The target was a trehalase family glycosidase from Gammaproteobacteria, possibly a single domain of it: DGTLLNRYWDDRDTPRPESWVEDIATAKSNPNRPATEIYRDLRSAAASGWDFSSRWRDNPQQVNTLRTTSIVPVDLNSLMFKMEKILARASKAAGDNAIANQYETLANARQKGIEKYLWNDQQGWYADYDLKSHKVRNQLT

The starting design was a 75-residue minibinder: GLEVRDLPPRGPDADPGSEAERIMRQYAPQLGPNVELLASYLEALLAERPEDDEEARDIRRIIRGLRGYLAAKAQ

Backbone model:
Amino acid sequence: DGTLLNRYWDDRDTPRPESWVEDIATAKSNPNRPATEIYRDLRSAAASGWDFSSRWRDNPQQVNTLRTTSIVPVDLNSLMFKMEKILARASKAAGDNAIANQYETLANARQKGIEKYLWNDQQGWYADYDLKSHKVRNQLT
Amino acid sequence: GLEVRDLPPRGPDADPGSEAERIMRQYAPQLGPNVELLASYLEALLAERPEDDEEARDIRRIIRGLRGYLAAKAQ
């Protein structure tokens, strides 16, 4: 349906230089996952500003269950929606209707995506979406 | 169905301000060639608003994110 939402993603799949030994240890502690996926998820979590929050983890007690790149974050997409609306308004005030319409269209599509994928009907609040299970998560963020 | 677009990691600046400023800096490359123009539009909109306006705080954060990206890119 053309819905577009954002996730945190780092293209690099190697240990972080500043935490090299630690990242390797994390990958070794979960041999059921490819180490490159774990390294990317760790880097993507750091890029989020949430670091290794339980928000990204299947088991809140174990950092090696962190799956940042499989999660669509509600706060990121809500903030991007707000920013797209502000960009549209600034462009319209400047008389640039083409750019204003572009960002209004992007903001409207994001709002629909947030409502469709990030609303947890059972709990009555917005939450993150899990790309692997195709379900909104039950964890509070 | 759902399409997912990647938000790349932070740029080289080590000390981002607010979360909004940080995220806008990360998002700026996806705004295409218009980043300078968009920053200019925001600066003009900000000038029309009262100093204590709540939305003005968000506008300033967005401007800092975009200008930070442009400054880092110019290096």

All structures and binding outcomes described here were computed predictions, and none was measured experimentally.

The site had two parts. Target residues T3 to Y8 formed a strand, alongside which binder residues L2 to L7 paired through backbone hydrogen bonds. Next to it lay a largely hydrophobic helical surface, including target L76, L79, M80, M83, I86, L87, A90 and Y103. The binder's three helices covered this surface, with I23, M24, Y27 and L31 from the first, L38, Y41, L42 and L45 from the second, and I62 from the third. Charged target residues D75, K82, R89 and D96 bordered it.

Each step applied one or two changes to the best design so far.

## Step 1: E55->R

Binder E55, in the third helix, lay against target I86 and formed a salt bridge with target R89. Replacing it with arginine was predicted to weaken binding greatly, and the starting design was retained. R55 lost the I86 contact and brought a positive charge close to R89. Turning an attraction into a repulsion was the likely cause, although contacts also shifted along the other two helices.

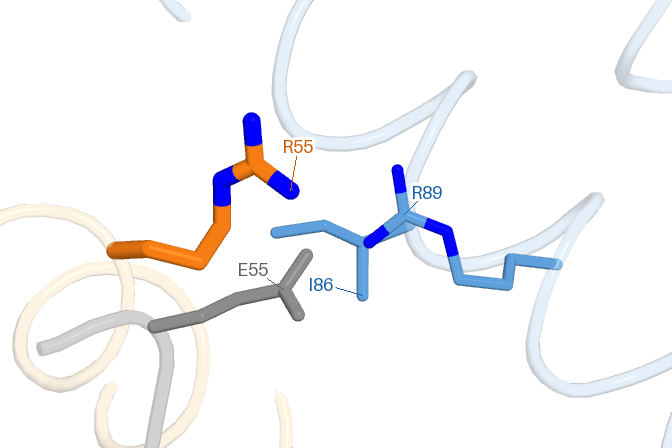
Binder E55->R beside target I86 and R89, with the old side chain in gray, the new one in orange and target residues in blue. Dashes in these pictures mark polar contacts in a single prediction; the text follows the consensus of the predictions, so the two can differ.

## Step 2: L2->R + I59->Q

In the binder strand, L2 nestled against target T3, L5, Y117 and Y129, and its backbone hydrogen-bonded to Y117. Binder I59, in the third helix, only grazed target I86. The pair was predicted to weaken binding severely and was discarded. The variant could not be placed reliably on the target, so its contacts were unknown. Arginine may have suited the mostly nonpolar patch poorly, or glutamine may have disturbed the binder's own packing.

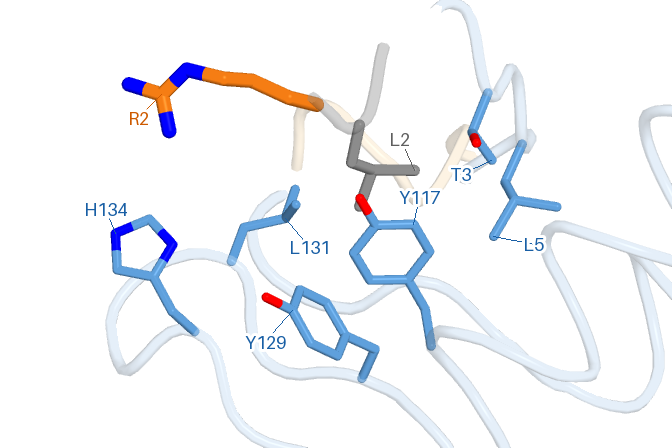
Binder L2->R, overlaid on the earlier design's pose, near target T3, L5, Y117 and Y129.

## Step 3: V4->I + L45->A

Binder V4, in the strand, touched target R7 and L131, while binder L45, in the second helix, rested on target R89 and A90. Together the changes were predicted to strengthen binding, and both were carried forward. I4 kept the same partners, A45 touched only A90, and binder L2 lost its backbone hydrogen bond to target Y117. Isoleucine may have filled its space better, or alanine may have eased crowding near R89, but this step could not separate the two.

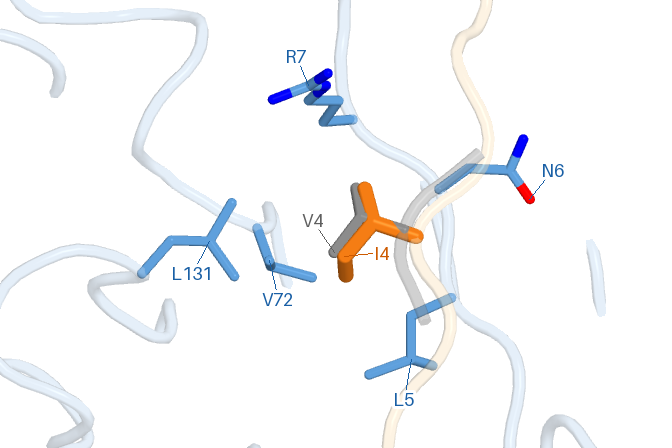
Binder V4->I with target L5, R7, V72 and L131.

## Step 4: L2->V + A20->V

Binder L2 now contacted target L5, Y117 and Y129, whereas A20, in the binder's first helix, had no consistent partner. Valine at both positions was predicted to weaken binding sharply, and neither was kept. V2 no longer reached Y129, while V20 met target L79 and the binder's first residues gained contacts with target G2. The shorter side chain may have left the aromatic patch underfilled, or V20, which favors helices less than alanine does, may have strained its helix.

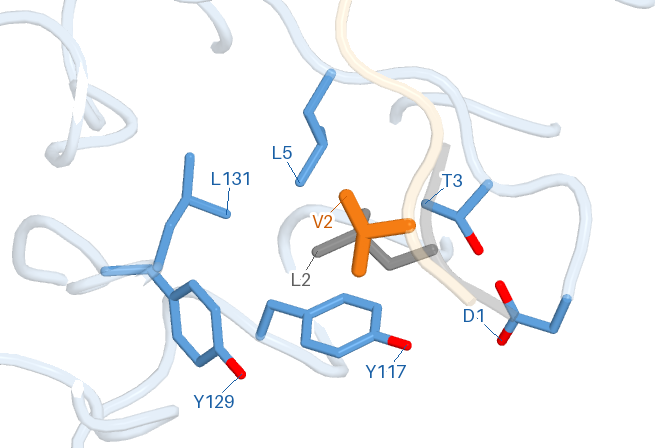
Binder L2->V with target L5, Y117 and Y129.

## Step 5: L42->A

From the second helix, binder L42 reached target L87 and A90. Trimming it to alanine was predicted to weaken binding, so leucine stayed. A42 lost L87 and only brushed A90, although binder L2 regained its backbone hydrogen bond to target Y117. Reduced hydrophobic coverage plausibly accounted for the cost in this particular design.

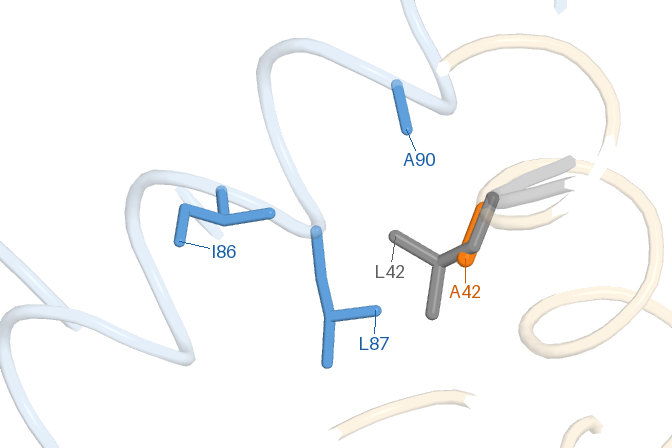
Binder L42->A with target I86, L87 and A90.

## Step 6: D58->Y

Binder D58, in the third helix, sat against target K82 and formed a salt bridge with it. Tyrosine was predicted to weaken binding and was not adopted. The ring touched target L79, K82 and I86, but the salt bridge was gone, as was a hydrogen bond from binder R22 to the backbone of target A47. Broader contact apparently did not make up for the lost charge pairing.

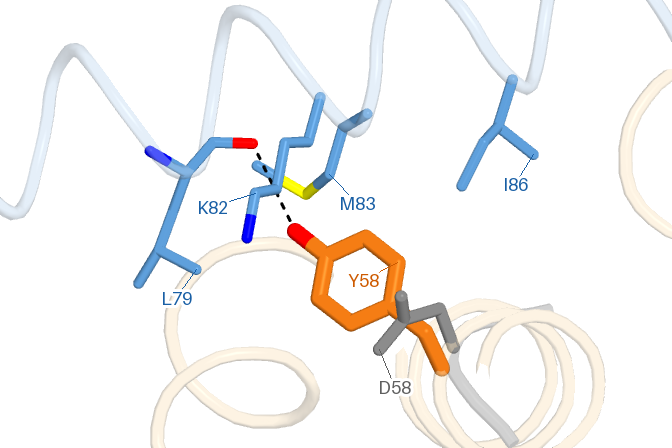
Binder D58->Y with target L79, K82, M83 and I86.

## Step 7: I23->Y

In the first helix, binder I23 fitted against target L76 and L79. The change to tyrosine was predicted to weaken binding substantially, leaving the best design so far unaltered. Y23 kept L79 and both touched and hydrogen-bonded to target Y8, but lost L76. A large ring with a polar tip was probably a poor fit for a space between leucines that suited a compact aliphatic side chain.

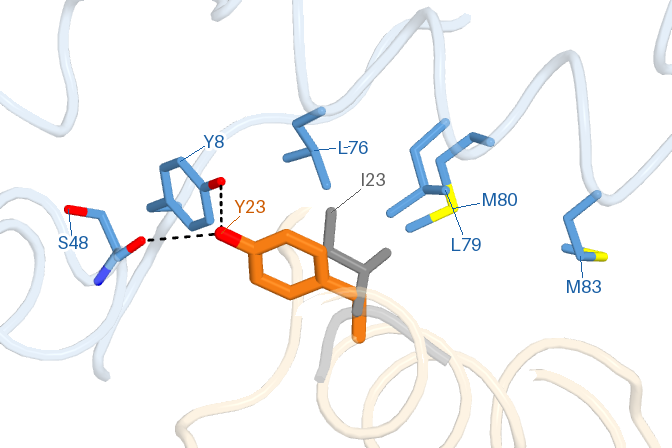
Binder I23->Y with target Y8, L76 and L79.

## Step 8: D6->N

Binder D6, in the strand, formed a salt bridge with target R7 and leaned on target W9. Its neutral counterpart, asparagine, was predicted to strengthen binding and joined I4 and A45 in the best design so far. N6 retained W9 and held R7 through a hydrogen bond. Meanwhile, binder R22 exchanged its hydrogen bond to the backbone of target A47 for one to target Y8. In the starting design D6 had lain close to target D11, so removing the charge may have relieved a repulsion while preserving a polar link to R7.

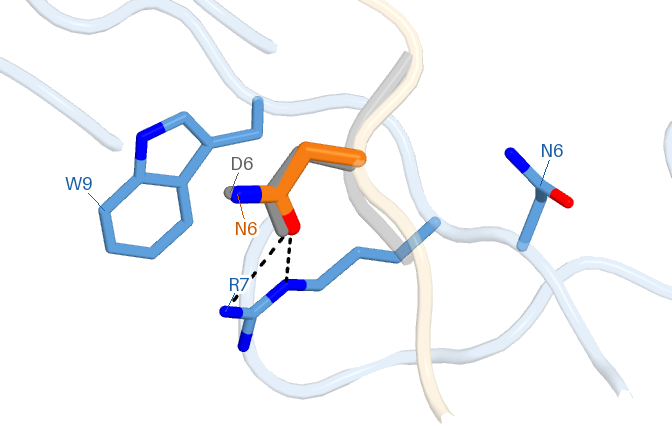
Binder D6->N with target N6, R7 and W9.

## Step 9: L31->K

Binder L31, in the first helix, lay against target Y103. Lysine at this position was predicted to weaken binding and was set aside. K31 still touched Y103, and binder L42 picked up target A90, but binder R22 lost its hydrogen bonds to target Y8 and the S48 backbone. The local contacts did not explain the result, though partly burying a charge beside the ring may have been costly.

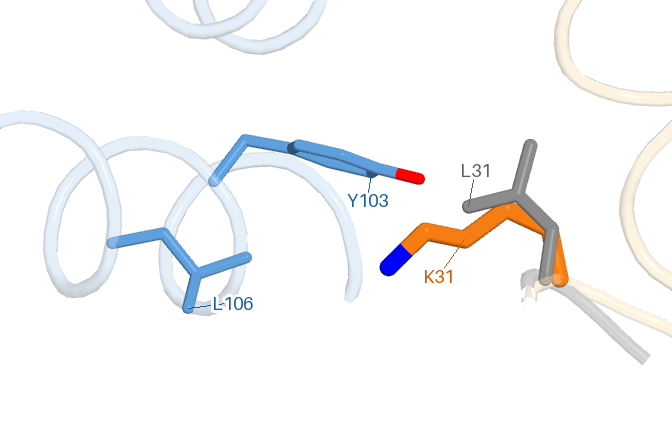
Binder L31->K with target Y103 and L106.

## Step 10: Y41->Q

Binder Y41, in the second helix, spanned target A90, S91, A94 and D96 and hydrogen-bonded to D96. The substitution was predicted to weaken binding, and tyrosine remained. Q41 preserved the hydrogen bond but otherwise lay only against A94. Since contacts gained elsewhere did not compensate, the value of tyrosine seemed to lie in its broad ring covering these small target side chains.

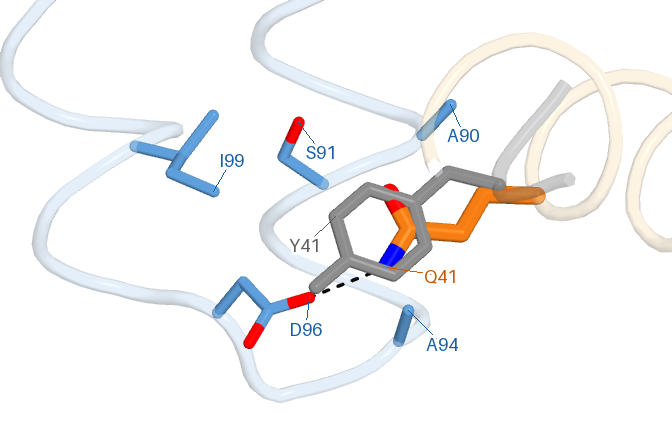
Binder Y41->Q with target A90, S91, A94 and D96.

## Step 11: E3->Q + I62->V

Binder E3 paired through its backbone with target T3 and L5 and touched target L4. In the third helix, binder I62 contacted target M83 and I86. This combination was predicted to weaken binding and was dropped. Q3 reproduced the glutamate's contacts, and V62 kept both partners while adding target L87. Elsewhere, binder L38 lost L87 and binder E19 replaced R22 in hydrogen-bonding to target Y8. The smaller valine may have let the helices settle differently, though this step alone could not assign the loss to either change.

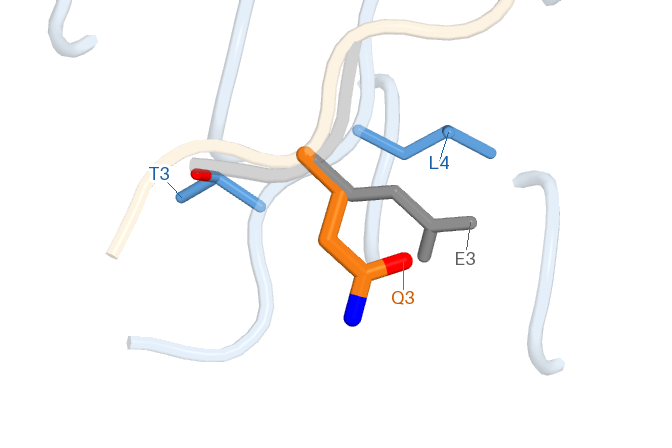
Binder E3->Q with target T3 and L4.

## Step 12: I4->V + I23->V

At this stage binder I4 touched target L5, R7 and L131, and binder I23 touched target L76, L79 and M83. Shortening both was predicted to leave binding about the same, and the isoleucines were retained. V4 lost L5, whereas V23 kept all its partners, consistent with a preference for compact aliphatic residues there. The tolerated return to V4 hinted that L45->A had mattered more in step 3, although the two present changes could have offset each other.

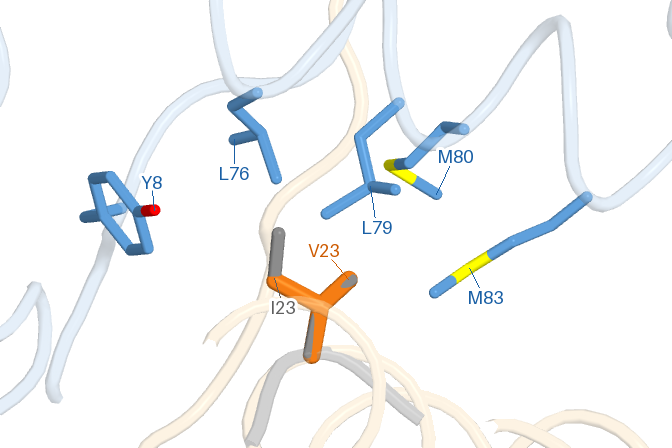
Binder I23->V with target L76, L79 and M83.

## Step 13: E3->Q

Binder E3, backbone-paired with target T3 and L5 and resting on target L4, was next changed alone. Predicted binding was essentially unchanged, and glutamate stayed. Q3 made the same contacts, as would be expected of a position working mainly through its backbone. This pointed to I62->V as the likely source of the loss in step 11.

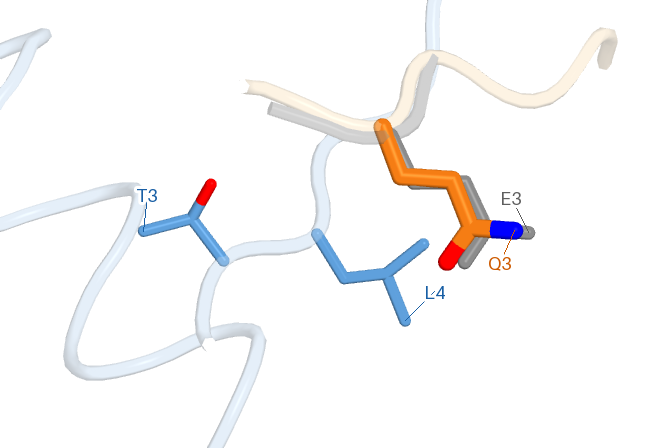
Binder E3->Q beside target strand residues T3 and L4.

## Step 14: G1->P + L42->R

Binder G1 shared a backbone hydrogen bond with target D1, and binder L42 contacted target L87. The two changes were predicted to weaken binding greatly and were not carried forward. P1 lost the hydrogen bond and only skimmed target D1, G2, T3 and Y117, while R42 found no stable partner. Rigid proline may have disturbed the start of the strand pairing, and arginine may have been unwelcome beside a hydrophobic surface. Either or both could have been responsible.

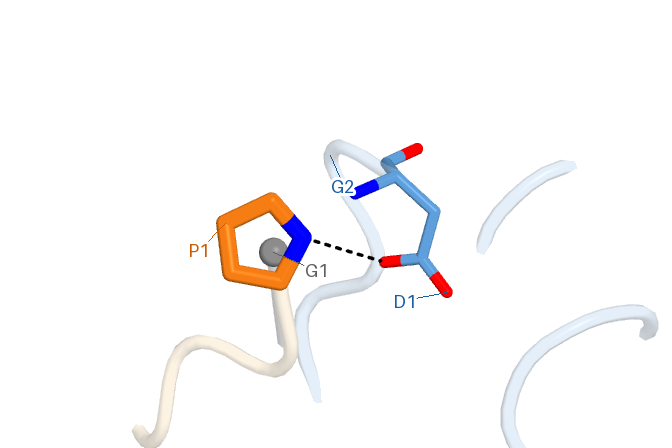
Binder G1->P with target D1 and G2.

## Step 15: L42->A

The change from step 5 was repeated in the design carrying N6, where binder L42 contacted only target L87. This time it was predicted to have little effect on binding, and leucine was kept. A42 again made only glancing contact with target A90, while binder D58 gained packing against target K82. With leucine already off A90, there may have been less to lose, suggesting that its contribution depended on the surrounding design.

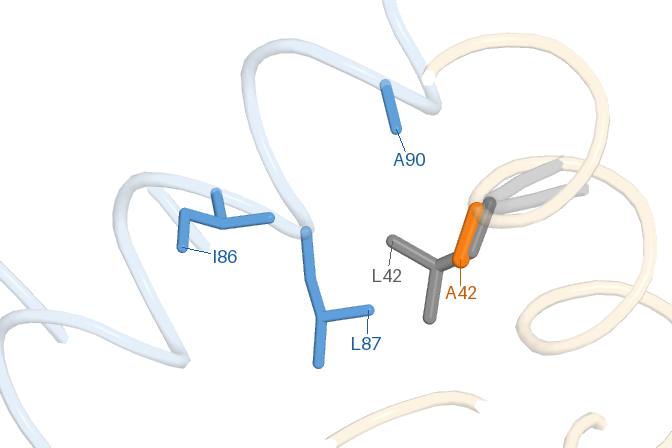
Binder L42->A near target I86, L87 and A90.

## Step 16: E3->Q + L7->W

Binder E3 paired with target T3 and L5 and touched L4. Further along the strand, binder L7 made backbone hydrogen bonds with target R7 and W9 and tucked its side chain against target Y8 and L76. Changing both was predicted to weaken binding severely, and the variant was discarded. Both positions kept their contacts and W7 also reached target M80. However, binder R22 lost its hydrogen bonds to target Y8 and S48, and binder Y27 and Q30 made new contacts with target Y103. Because E3->Q alone had been neutral, tryptophan was the probable cause, perhaps by displacing the first helix.

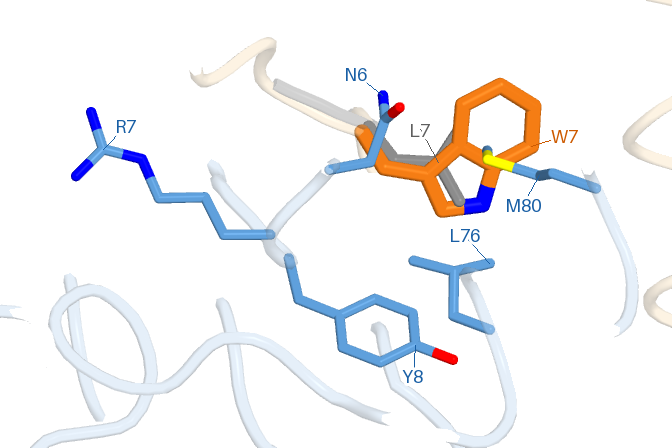
Binder L7->W with target R7, Y8, L76 and M80.

## Step 17: E3->T + R22->K

Binder E3 still lay along target T3, L4 and L5. Binder R22, in the first helix, hydrogen-bonded to target Y8 and the S48 backbone and touched target G49. The pair was predicted neither to strengthen nor to weaken binding appreciably, and was not adopted. Binder T3 preserved the strand contacts, while K22 kept only the S48 bond. The bond to Y8 may therefore have been dispensable, unless threonine, which favors strands, compensated for its loss.

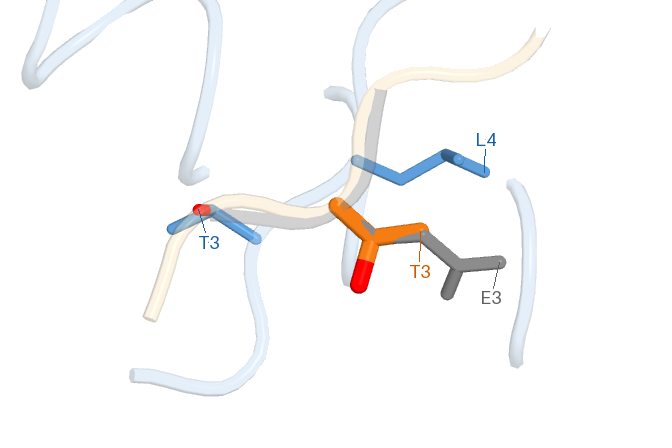
Binder E3->T with target T3 and L4.

## The final design and the target's preferences

The best design overall came from step 8: GLEIRNLPPRGPDADPGSEAERIMRQYAPQLGPNVELLASYLEAALAERPEDDEEARDIRRIIRGLRGYLAAKAQ

It carried V4->I + D6->N + L45->A, which together were predicted to strengthen binding greatly over the start, and its interface was modelled with confidence.

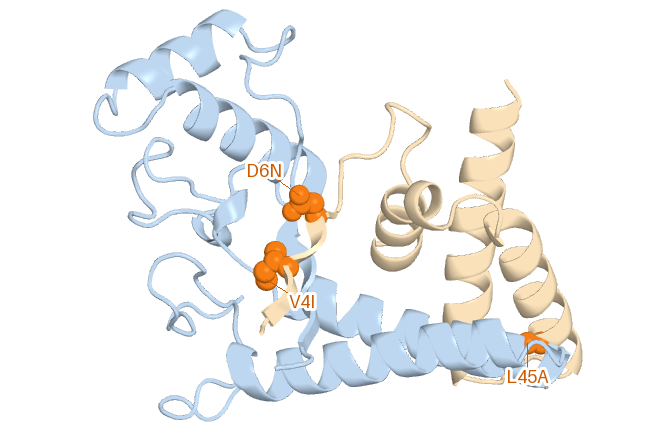
The whole final complex, with the target in pale blue, the binder in pale orange and the side chains that differ from the start as orange spheres.

Along the target strand, the predictions favored backbone pairing through binder positions 3, 5 and 7, supported by medium-sized hydrophobic side chains: leucine at 2 near target Y117, isoleucine or perhaps valine at 4, and leucine at 7 against target Y8 and L76. Position 6 did better with neutral asparagine than with aspartate, while position 3 tolerated other polar residues.

On the helical surface, they favored a compact aliphatic residue at binder position 23, leucine at 31, tyrosine at 41 and probably isoleucine at 62. Alanine served at 45, though it was introduced only alongside I4, and the need for leucine at 42 varied with the design. At the border, acidic residues at 55 and 58 complemented target R89 and K82.

The predictions argued against positive charge at binder positions 31 and 55, and against large aromatic residues at 23, 58 and probably 7, even where these added contacts. Replacing L2, or introducing P1, V20, R42 or Q59, also appeared risky, although each of these changes was seen only as part of a pair.